# Fitting a helical minibinder to a MarR family regulator

How can a small helical protein cover a greasy patch while satisfying the polar groups around it? This site, on a MarR family transcriptional regulator from Demequina, mixes nonpolar helix surfaces with arginines and loop backbone. Burying hydrocarbon is generally favorable, but a polar group stripped of water needs a new partner.

Target sequence: MSDREELLDATVTEFMRFVHRSAPNQVGAVARLGLTLHQFRGIVQIYLQPGITTTDFADAIGVQPSVATGVVQRLVDRELVQRRLDEADRRIRRLELSSQGLEVAEEAAGIARTTRYAQLAVLDDAQLAQLRELLAVLETGLEPSASEA

Starting binder, 73 residues: KSYSELSPTDQRKLDILYFFLGFLEQLLAFAKEDARRAREEGNREAEREARELARDLRRNIRMVQEEIEEILQ

Structure prediction before any mutation:
């Protein structure tokens, strides 16, 4: 194994160890709220698209309509989601987060933001600038840019 | 683009997508460990179920990554 291969292997190992050790406990946070995967996915999708129809919601979370109906009903029973009738067609249900559902979504968003800042806060300004330069180099190697279009 | 260049709405969307990505990645790690343990125990049905969950989680991860990239364009 070459010296370069050894350095690459060590760098990958240290990088992966840092990423793994620094990850917040998202599964624990969701579990403490008593939410299943599909229920949490549902909150995320409604947060991204307030007023999403029940049909589009089922497609967005990748489940059959009957499963989506059950997910929505449990979120409504938990007072995290509200249904409203579409003004043009009363057979259409649109979904919105309640204030409590919004608090769940914003708590999750806050954890992600705060964790990233805390992880980087140990670096001084010069070290942050160096990290940004290294990340920019890495990004040039990832894939064709939109400029190909 | 950088986070600070995004609208407040897109910043919030991005924040929850990164949380959800981390959530999915943690579930994937659990599914992979469950598959390994089931294989060691000779439980073929449990191994198959864990591997199917892992494939579904990888698909969801790709979908979330694509949404993140769309916001950052």
């Amino acid at each position: 194994m070459s010296d370069r291969e050894e350095l690459l292997d060590a760098t990958v190992t240290e990088f992966m160890r840092f990423v793994h050790r620094s990850a917040p406990n998202q599964v624990g946070a969701v579990a403490r709220l008593g939410l299943t995967l599909h229920q949490f996915r549902g909150i995320v999708q409604i947060y991204l698209q307030p007023g999403i129809t029940t049909t589009d919601f089922a497609d967005a979370i990748g489940v059959q309509p009957s499963v989506a109906t059950g997910v929505v009903q449990r979120l409504v029973d938990r007072e995290l989601v509200q249904r409203r009738l579409d003004e043009a067609d009363r057979r259409i249900r649109r979904l919105e987060l309640s204030s409590q559902g919004l608090e769940v979504a914003e708590e999750a968003a806050g954890i992600a933001r705060t964790t990233r800042y805390a992880q980087l806060a140990v670096l001084d300004d010069a070290q942050l600038a160096q990290l940004r330069e290294l990340l920019a180099v890495l990004e040039t190697g990832l894939e064709p840019s939109a400029s190909e279009a | 683009k950088s986070y600070s260049e995004l609208s407040p709405t897109d910043q919030r969307k991005l924040d929850i997508l990164y949380f959800f990505l981390g959530f999915l990645e943690q579930l994937l790690a659990f599914a992979k460990e469950d598959a390994r343990r089931a294989r060691e125990e000779g439980n073929r049905e449990a191994e198959r179920e864990a591997r199917e969950l892992a494939r579904d989680l990888r698909r969801n991860i790709r979908m979330v990554q694509e949404e993140i990239e769309e916001i950052l364009q």

All structures and binding outcomes here are computed, and none is measured. Each step mutates the template, meaning the best design so far, and is judged against it.

## 1. p.Lys13Phe

For the p.Lys13Phe variant, predicted affinity falls sharply. Lys13, in the binder's first helix, rests against target Leu48, whereas the variant cannot be placed reliably. A rigid ring may fit poorly where a flexible chain lies comfortably. The template is unchanged.

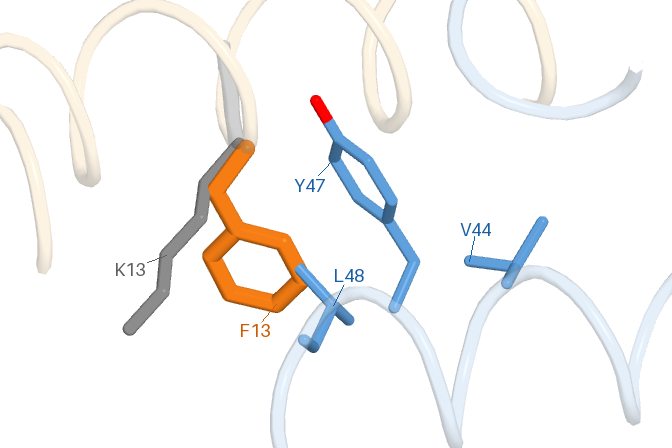
Binder p.Lys13Phe, overlaid on the template's pose near target Val44, Tyr47 and Leu48, with the old side chain gray, the new orange and target residues blue. Throughout, dashed lines are the polar contacts of just the one model drawn; only those that persist from model to model count as bonds in the text.

## 2. p.Asp15Asn/p.Gln26Tyr

With p.Asp15Asn/p.Gln26Tyr present, the binder's hold is expected to loosen greatly. In the template, binder Asp15 forms a salt bridge with target Arg113, and binder Gln26 hydrogen-bonds to the backbone of target Pro24, Gln26 and Val27. The variant has no dependable placement. Lost charge, an oversized ring or both could be responsible, and neither mutation is kept.

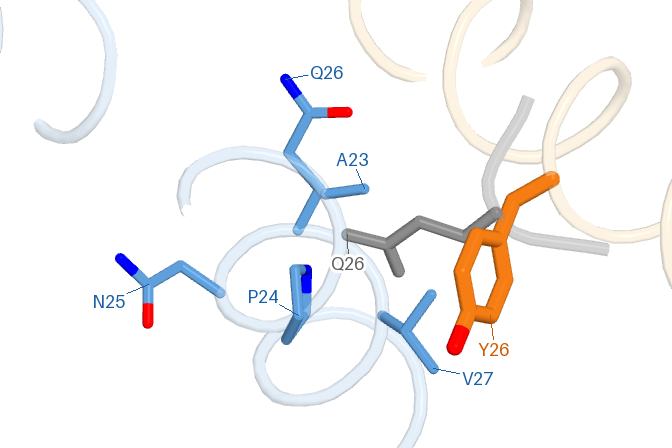
Binder p.Gln26Tyr beside target Pro24, Gln26 and Val27.

## 3. p.Arg12Val/p.Ile16Met

The prediction flags p.Arg12Val/p.Ile16Met as lower in affinity. Binder Arg12 originally leans on target Tyr47, while binder Ile16 nestles among target Val44, Tyr47 and Ala105. The new contacts are too uncertain to explain the loss, and the template stands.

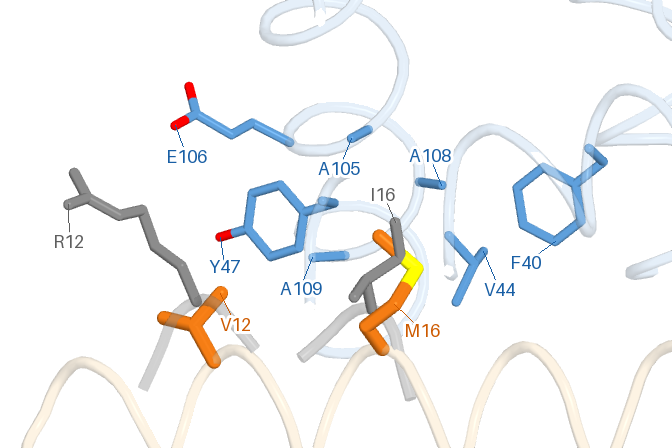
Binder p.Arg12Val/p.Ile16Met near target Val44, Tyr47 and Ala105.

## 4. p.Asp15Glu/p.Phe19Gly

The p.Asp15Glu/p.Phe19Gly variant's computed affinity sinks below the template's. Binder Glu15 preserves the salt bridge to target Arg113. Glycine, however, removes the binder ring that contacts target Gln26, Val30, Phe40, Ala108 and Ile111, offering only a backbone hydrogen bond to that glutamine, and the binder shifts. Lost packing and glycine's poor helix propensity are plausible causes. The pair is dropped.

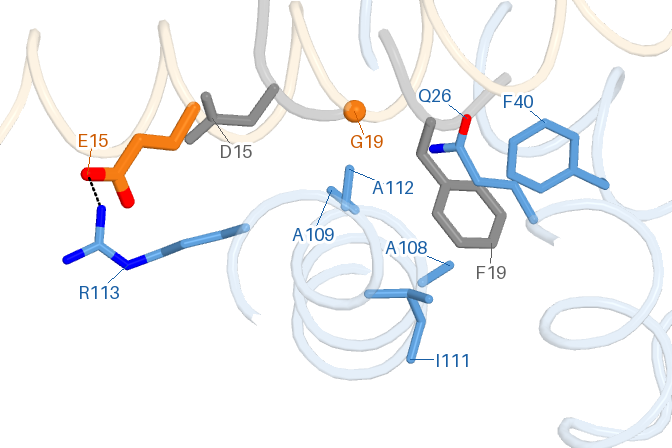
Binder p.Asp15Glu/p.Phe19Gly with target Gln26, Phe40, Ile111 and Arg113.

## 5. p.Asp15Tyr/p.Phe19Val

Modelling suggests that p.Asp15Tyr/p.Phe19Val severely hinders recognition of the target. No trustworthy complex emerges. Tyrosine cannot reproduce the salt bridge to target Arg113, and valine is probably too short to span the surface under binder Phe19. Their separate costs are unknown, and both are discarded.

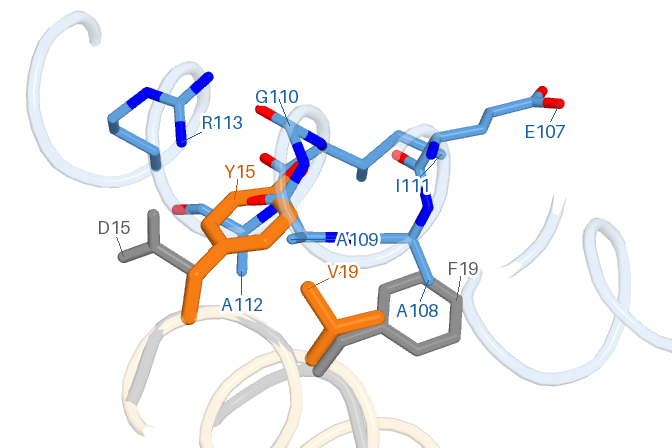
Binder p.Asp15Tyr/p.Phe19Val, overlaid on the template's pose near target Ala108, Ile111 and Arg113.

## 6. p.Gln26Ala

For p.Gln26Ala, predicted affinity falls. Alanine lacks the amide with which binder Gln26 engages the target backbone, and the variant's position becomes uncertain. Because this mutation comes alone, it suggests that the glutamine itself helps locate the helix. The template keeps it.

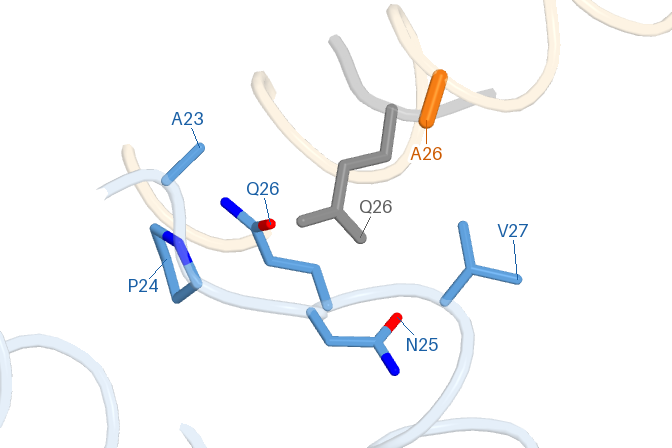
Binder p.Gln26Ala beside target Ala23 through Val27.

## 7. p.Ile16Leu

Provided p.Ile16Leu is present, the binder's hold is predicted to tighten greatly. Binder Leu16 meets target Val44, Tyr47 and Ala105, just as isoleucine does, so the partners alone do not explain the gain. Leucine branches farther from the backbone, which generally favors a helix and may fit this hollow better. This variant becomes the template.

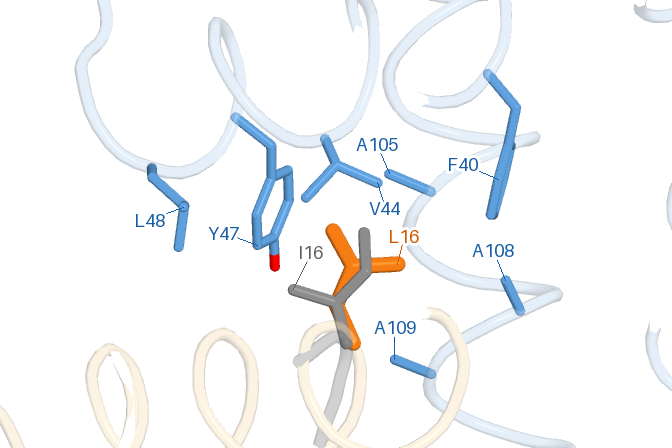
Binder p.Ile16Leu among target Val44, Tyr47 and Ala105.

## 8. p.Phe30Gln/p.Val64Thr

Computed affinity moves up with p.Phe30Gln/p.Val64Thr. Binder Phe30 lies against target Val27, which glutamine only grazes. Position 64, in the binder's second helix, makes no persistent contact before or after, but binder Glu67 gains a hydrogen bond to target Gln45. That bond may contribute, though neither mutation can be credited individually. Both enter the template.

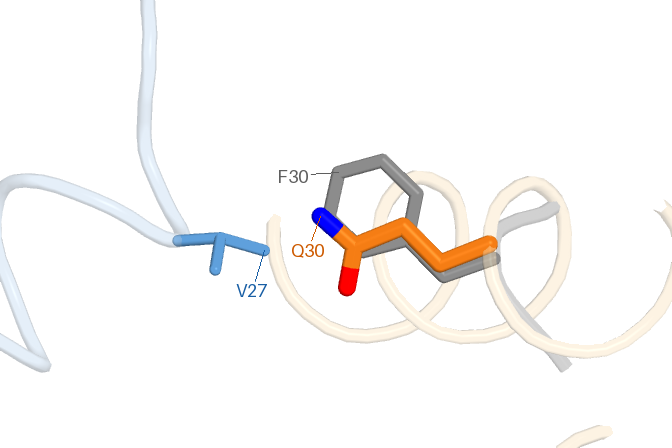
Binder p.Phe30Gln next to target Val27.

## 9. p.Leu17Met/p.Phe23Glu

The p.Leu17Met/p.Phe23Glu variant's modelled affinity sinks far below the template's. Binder Leu17 normally touches target Leu48, and binder Phe23 covers target Gln26, Val27, Val30, Leu37 and Phe40. The variant finds no convincing arrangement. Burying a carboxylate in that largely nonpolar patch is the likelier problem, although methionine may add to it. Neither is retained.

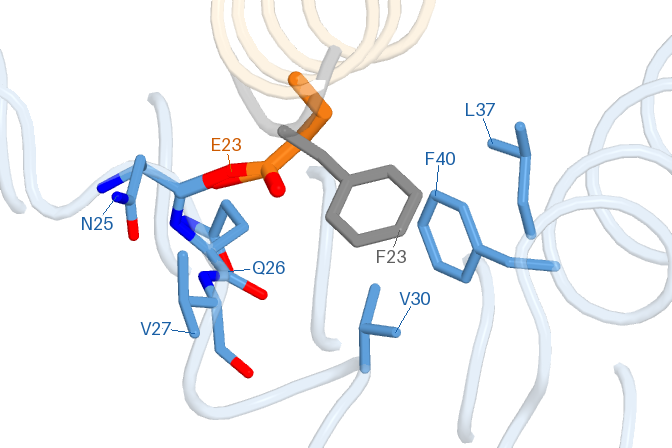
Binder p.Phe23Glu facing target Val27, Val30, Leu37 and Phe40.

## 10. p.Phe23Tyr/p.Leu57Ala

Our model suggests that p.Phe23Tyr/p.Leu57Ala enhances recognition. Binder Tyr23 keeps the ring's partners except target Phe40, while binder position 57 only skims target Leu37 with either side chain. Elsewhere, binder Leu24 and Met63 settle against target Leu37 and Arg41, respectively, and binder Leu27 leaves target Val27. The benefit may come from this redistributed packing. Both mutations are carried forward.

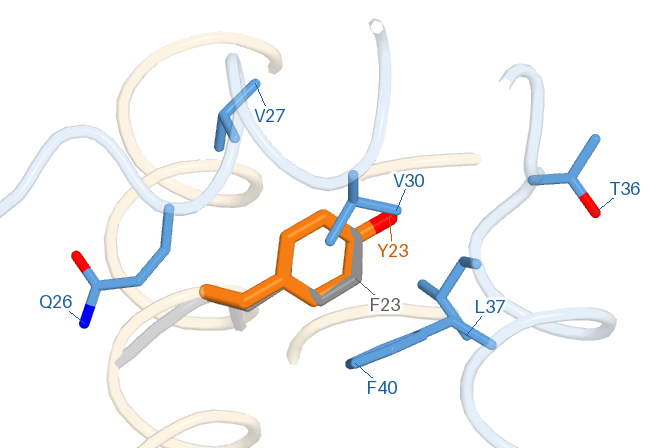
Binder p.Phe23Tyr with target Val27, Val30, Leu37 and Phe40.

## 11. p.Arg12Ala/p.Gln30Arg

For p.Arg12Ala/p.Gln30Arg, predicted affinity stays about level. Binder Arg12 by now only brushes the target, and alanine in its place sits against target Tyr47. Binder Arg30, like glutamine, scarcely reaches target Val27. Both positions seem tolerant, though opposing effects could cancel. The template stays as it is.

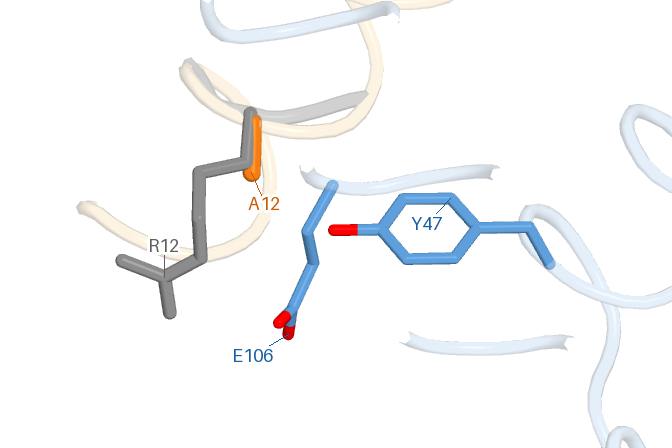
Binder p.Arg12Ala near target Tyr47 and Glu106.

## 12. p.Met63Leu

With p.Met63Leu present, the binder's hold is expected to remain much the same. Binder Met63 rests on target Arg41, whereas leucine makes only glancing contact with target Arg41 and Ala60. Binder Tyr23 picks up target Phe40. The methionine contact therefore appears dispensable or compensated. The mutation is not adopted.

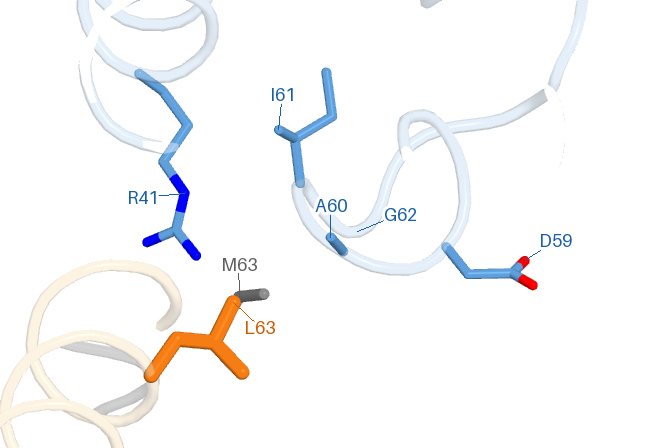
Binder p.Met63Leu beside target Arg41 and Ala60.

## 13. p.Phe19Met/p.Asp56Leu

The prediction marks affinity down for p.Phe19Met/p.Asp56Leu. Binder Met19 retains target Gln26 and Ala108 but loses Val30, Phe40 and Ile111. Binder Leu56 engages target Leu37 and His38 more fully than aspartate does, while binder Asn60 loses its hydrogen bond to target Arg41. The added packing apparently cannot repay these losses, and the template is retained.

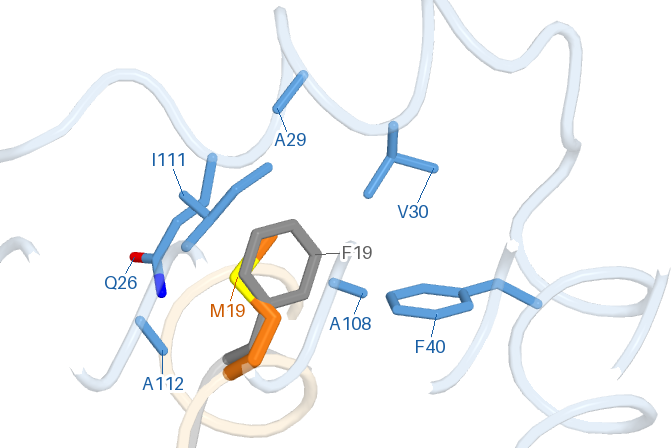
Binder p.Phe19Met among target Gln26, Val30, Phe40 and Ala108.

## 14. p.Phe19His/p.Arg59Asn

The p.Phe19His/p.Arg59Asn variant's affinity is predicted to drop below the template's. Binder His19 keeps target Phe40, Ala108 and Ile111 and hydrogen-bonds to that alanine's backbone, but gives up target Gln26 and Val30. Binder position 59 loses its faint contact with target His38 and Gly62. A smaller, polar ring may cover this surface less well, even with a new hydrogen bond. The pair is set aside.

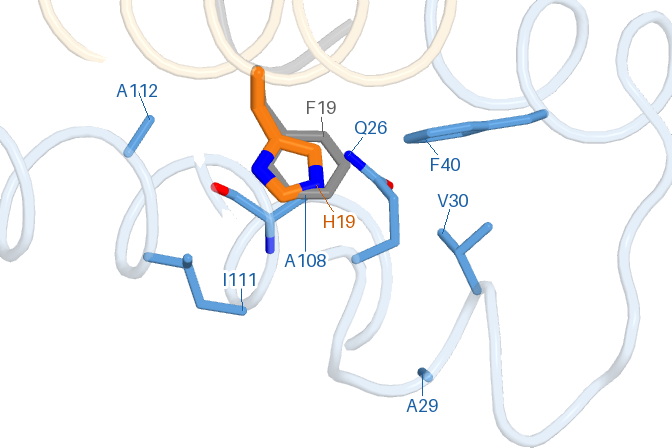
Binder p.Phe19His among target Phe40, Ala108 and Ile111.

## 15. p.Arg12Glu/p.Asp15Leu

Modelling suggests that p.Arg12Glu/p.Asp15Leu strongly hinders recognition. In the current template, binder Asp15 touches target Ala109 and pairs with target Arg116. Leucine instead lies against target Arg113. Binder Glu12, replacing a loosely engaged arginine, forms a salt bridge to that same Arg113, while binder Tyr3 loses its hydrogen bond there. An acid one turn away seems a poor substitute for Asp15, and neither mutation is kept.

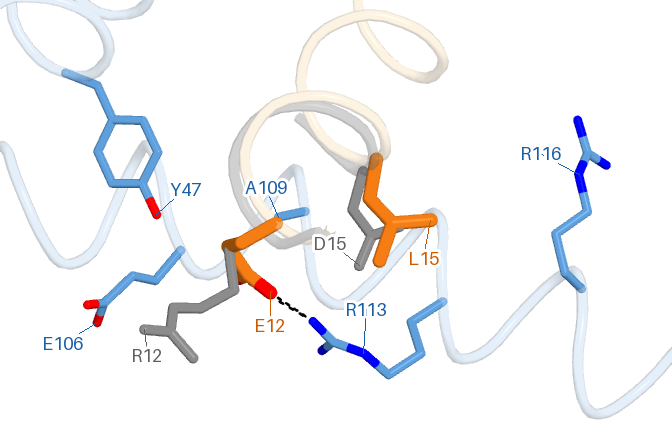
Binder p.Arg12Glu/p.Asp15Leu near target Ala109, Arg113 and Arg116.

## 16. p.Leu16Met

For p.Leu16Met, computed affinity falls. Methionine still reaches target Val44, Tyr47 and Ala105, although binder Lys13 loses target Tyr47. Other contacts are gained, so the changes offer no clear explanation. The more flexible chain may cost more to immobilize. Leucine stays.

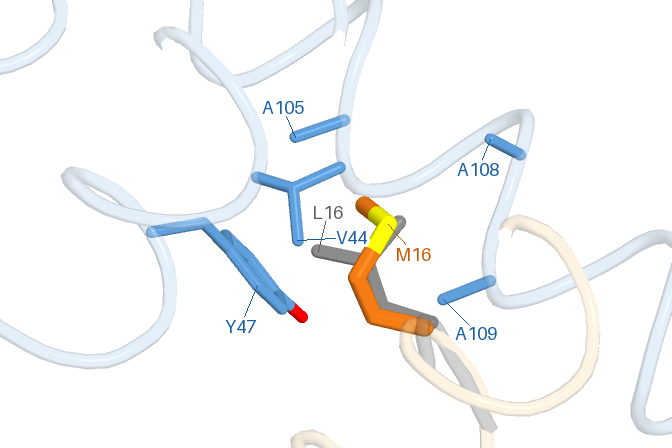
Binder p.Leu16Met among target Val44, Tyr47 and Ala105.

## What this target wants from a binder

The best design overall is the template from step 10, carrying p.Ile16Leu/p.Phe23Tyr/p.Phe30Gln/p.Leu57Ala/p.Val64Thr. Its predicted binding is far better than the starting design's, and its interface is modelled with confidence.

Final sequence: KSYSELSPTDQRKLDLLYFFLGYLEQLLAQAKEDARRAREEGNREAEREARELARDARRNIRMTQEEIEEILQ

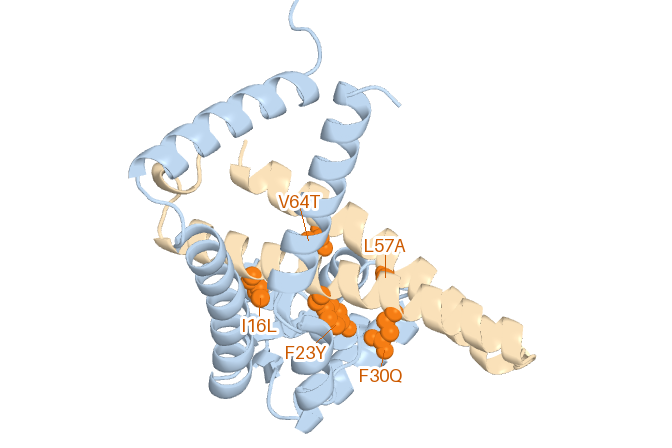
The whole final complex, with the target pale blue, the binder pale orange and side chains that differ from the start as orange spheres.

The predictions favor a largely nonpolar stripe along the binder's first helix: leucine at 16, phenylalanine at 19 and an aromatic ring at 23. The leucine preference is the best isolated, since positions 19 and 23 change only alongside others. Binder Leu17, Phe20, Leu24 and Leu27 extend this surface.

Around the stripe, the predictions favor binder Gln26 against the target backbone, Asp15 near the target's arginines and lysine over phenylalanine at 13. In the second helix, binder Asn60, Thr64 and Glu67 supply polar partners for target Arg41, though their individual worth is untested. Binder positions 12, 30 and 63 appear more forgiving.

The predictions argue against shrinking the side chain at 19, placing an acid at 23, removing the charge at 15 or giving up the amide at 26. At 16, nonpolar character alone appears insufficient, as isoleucine and methionine reach the same target residues as leucine yet rank below it.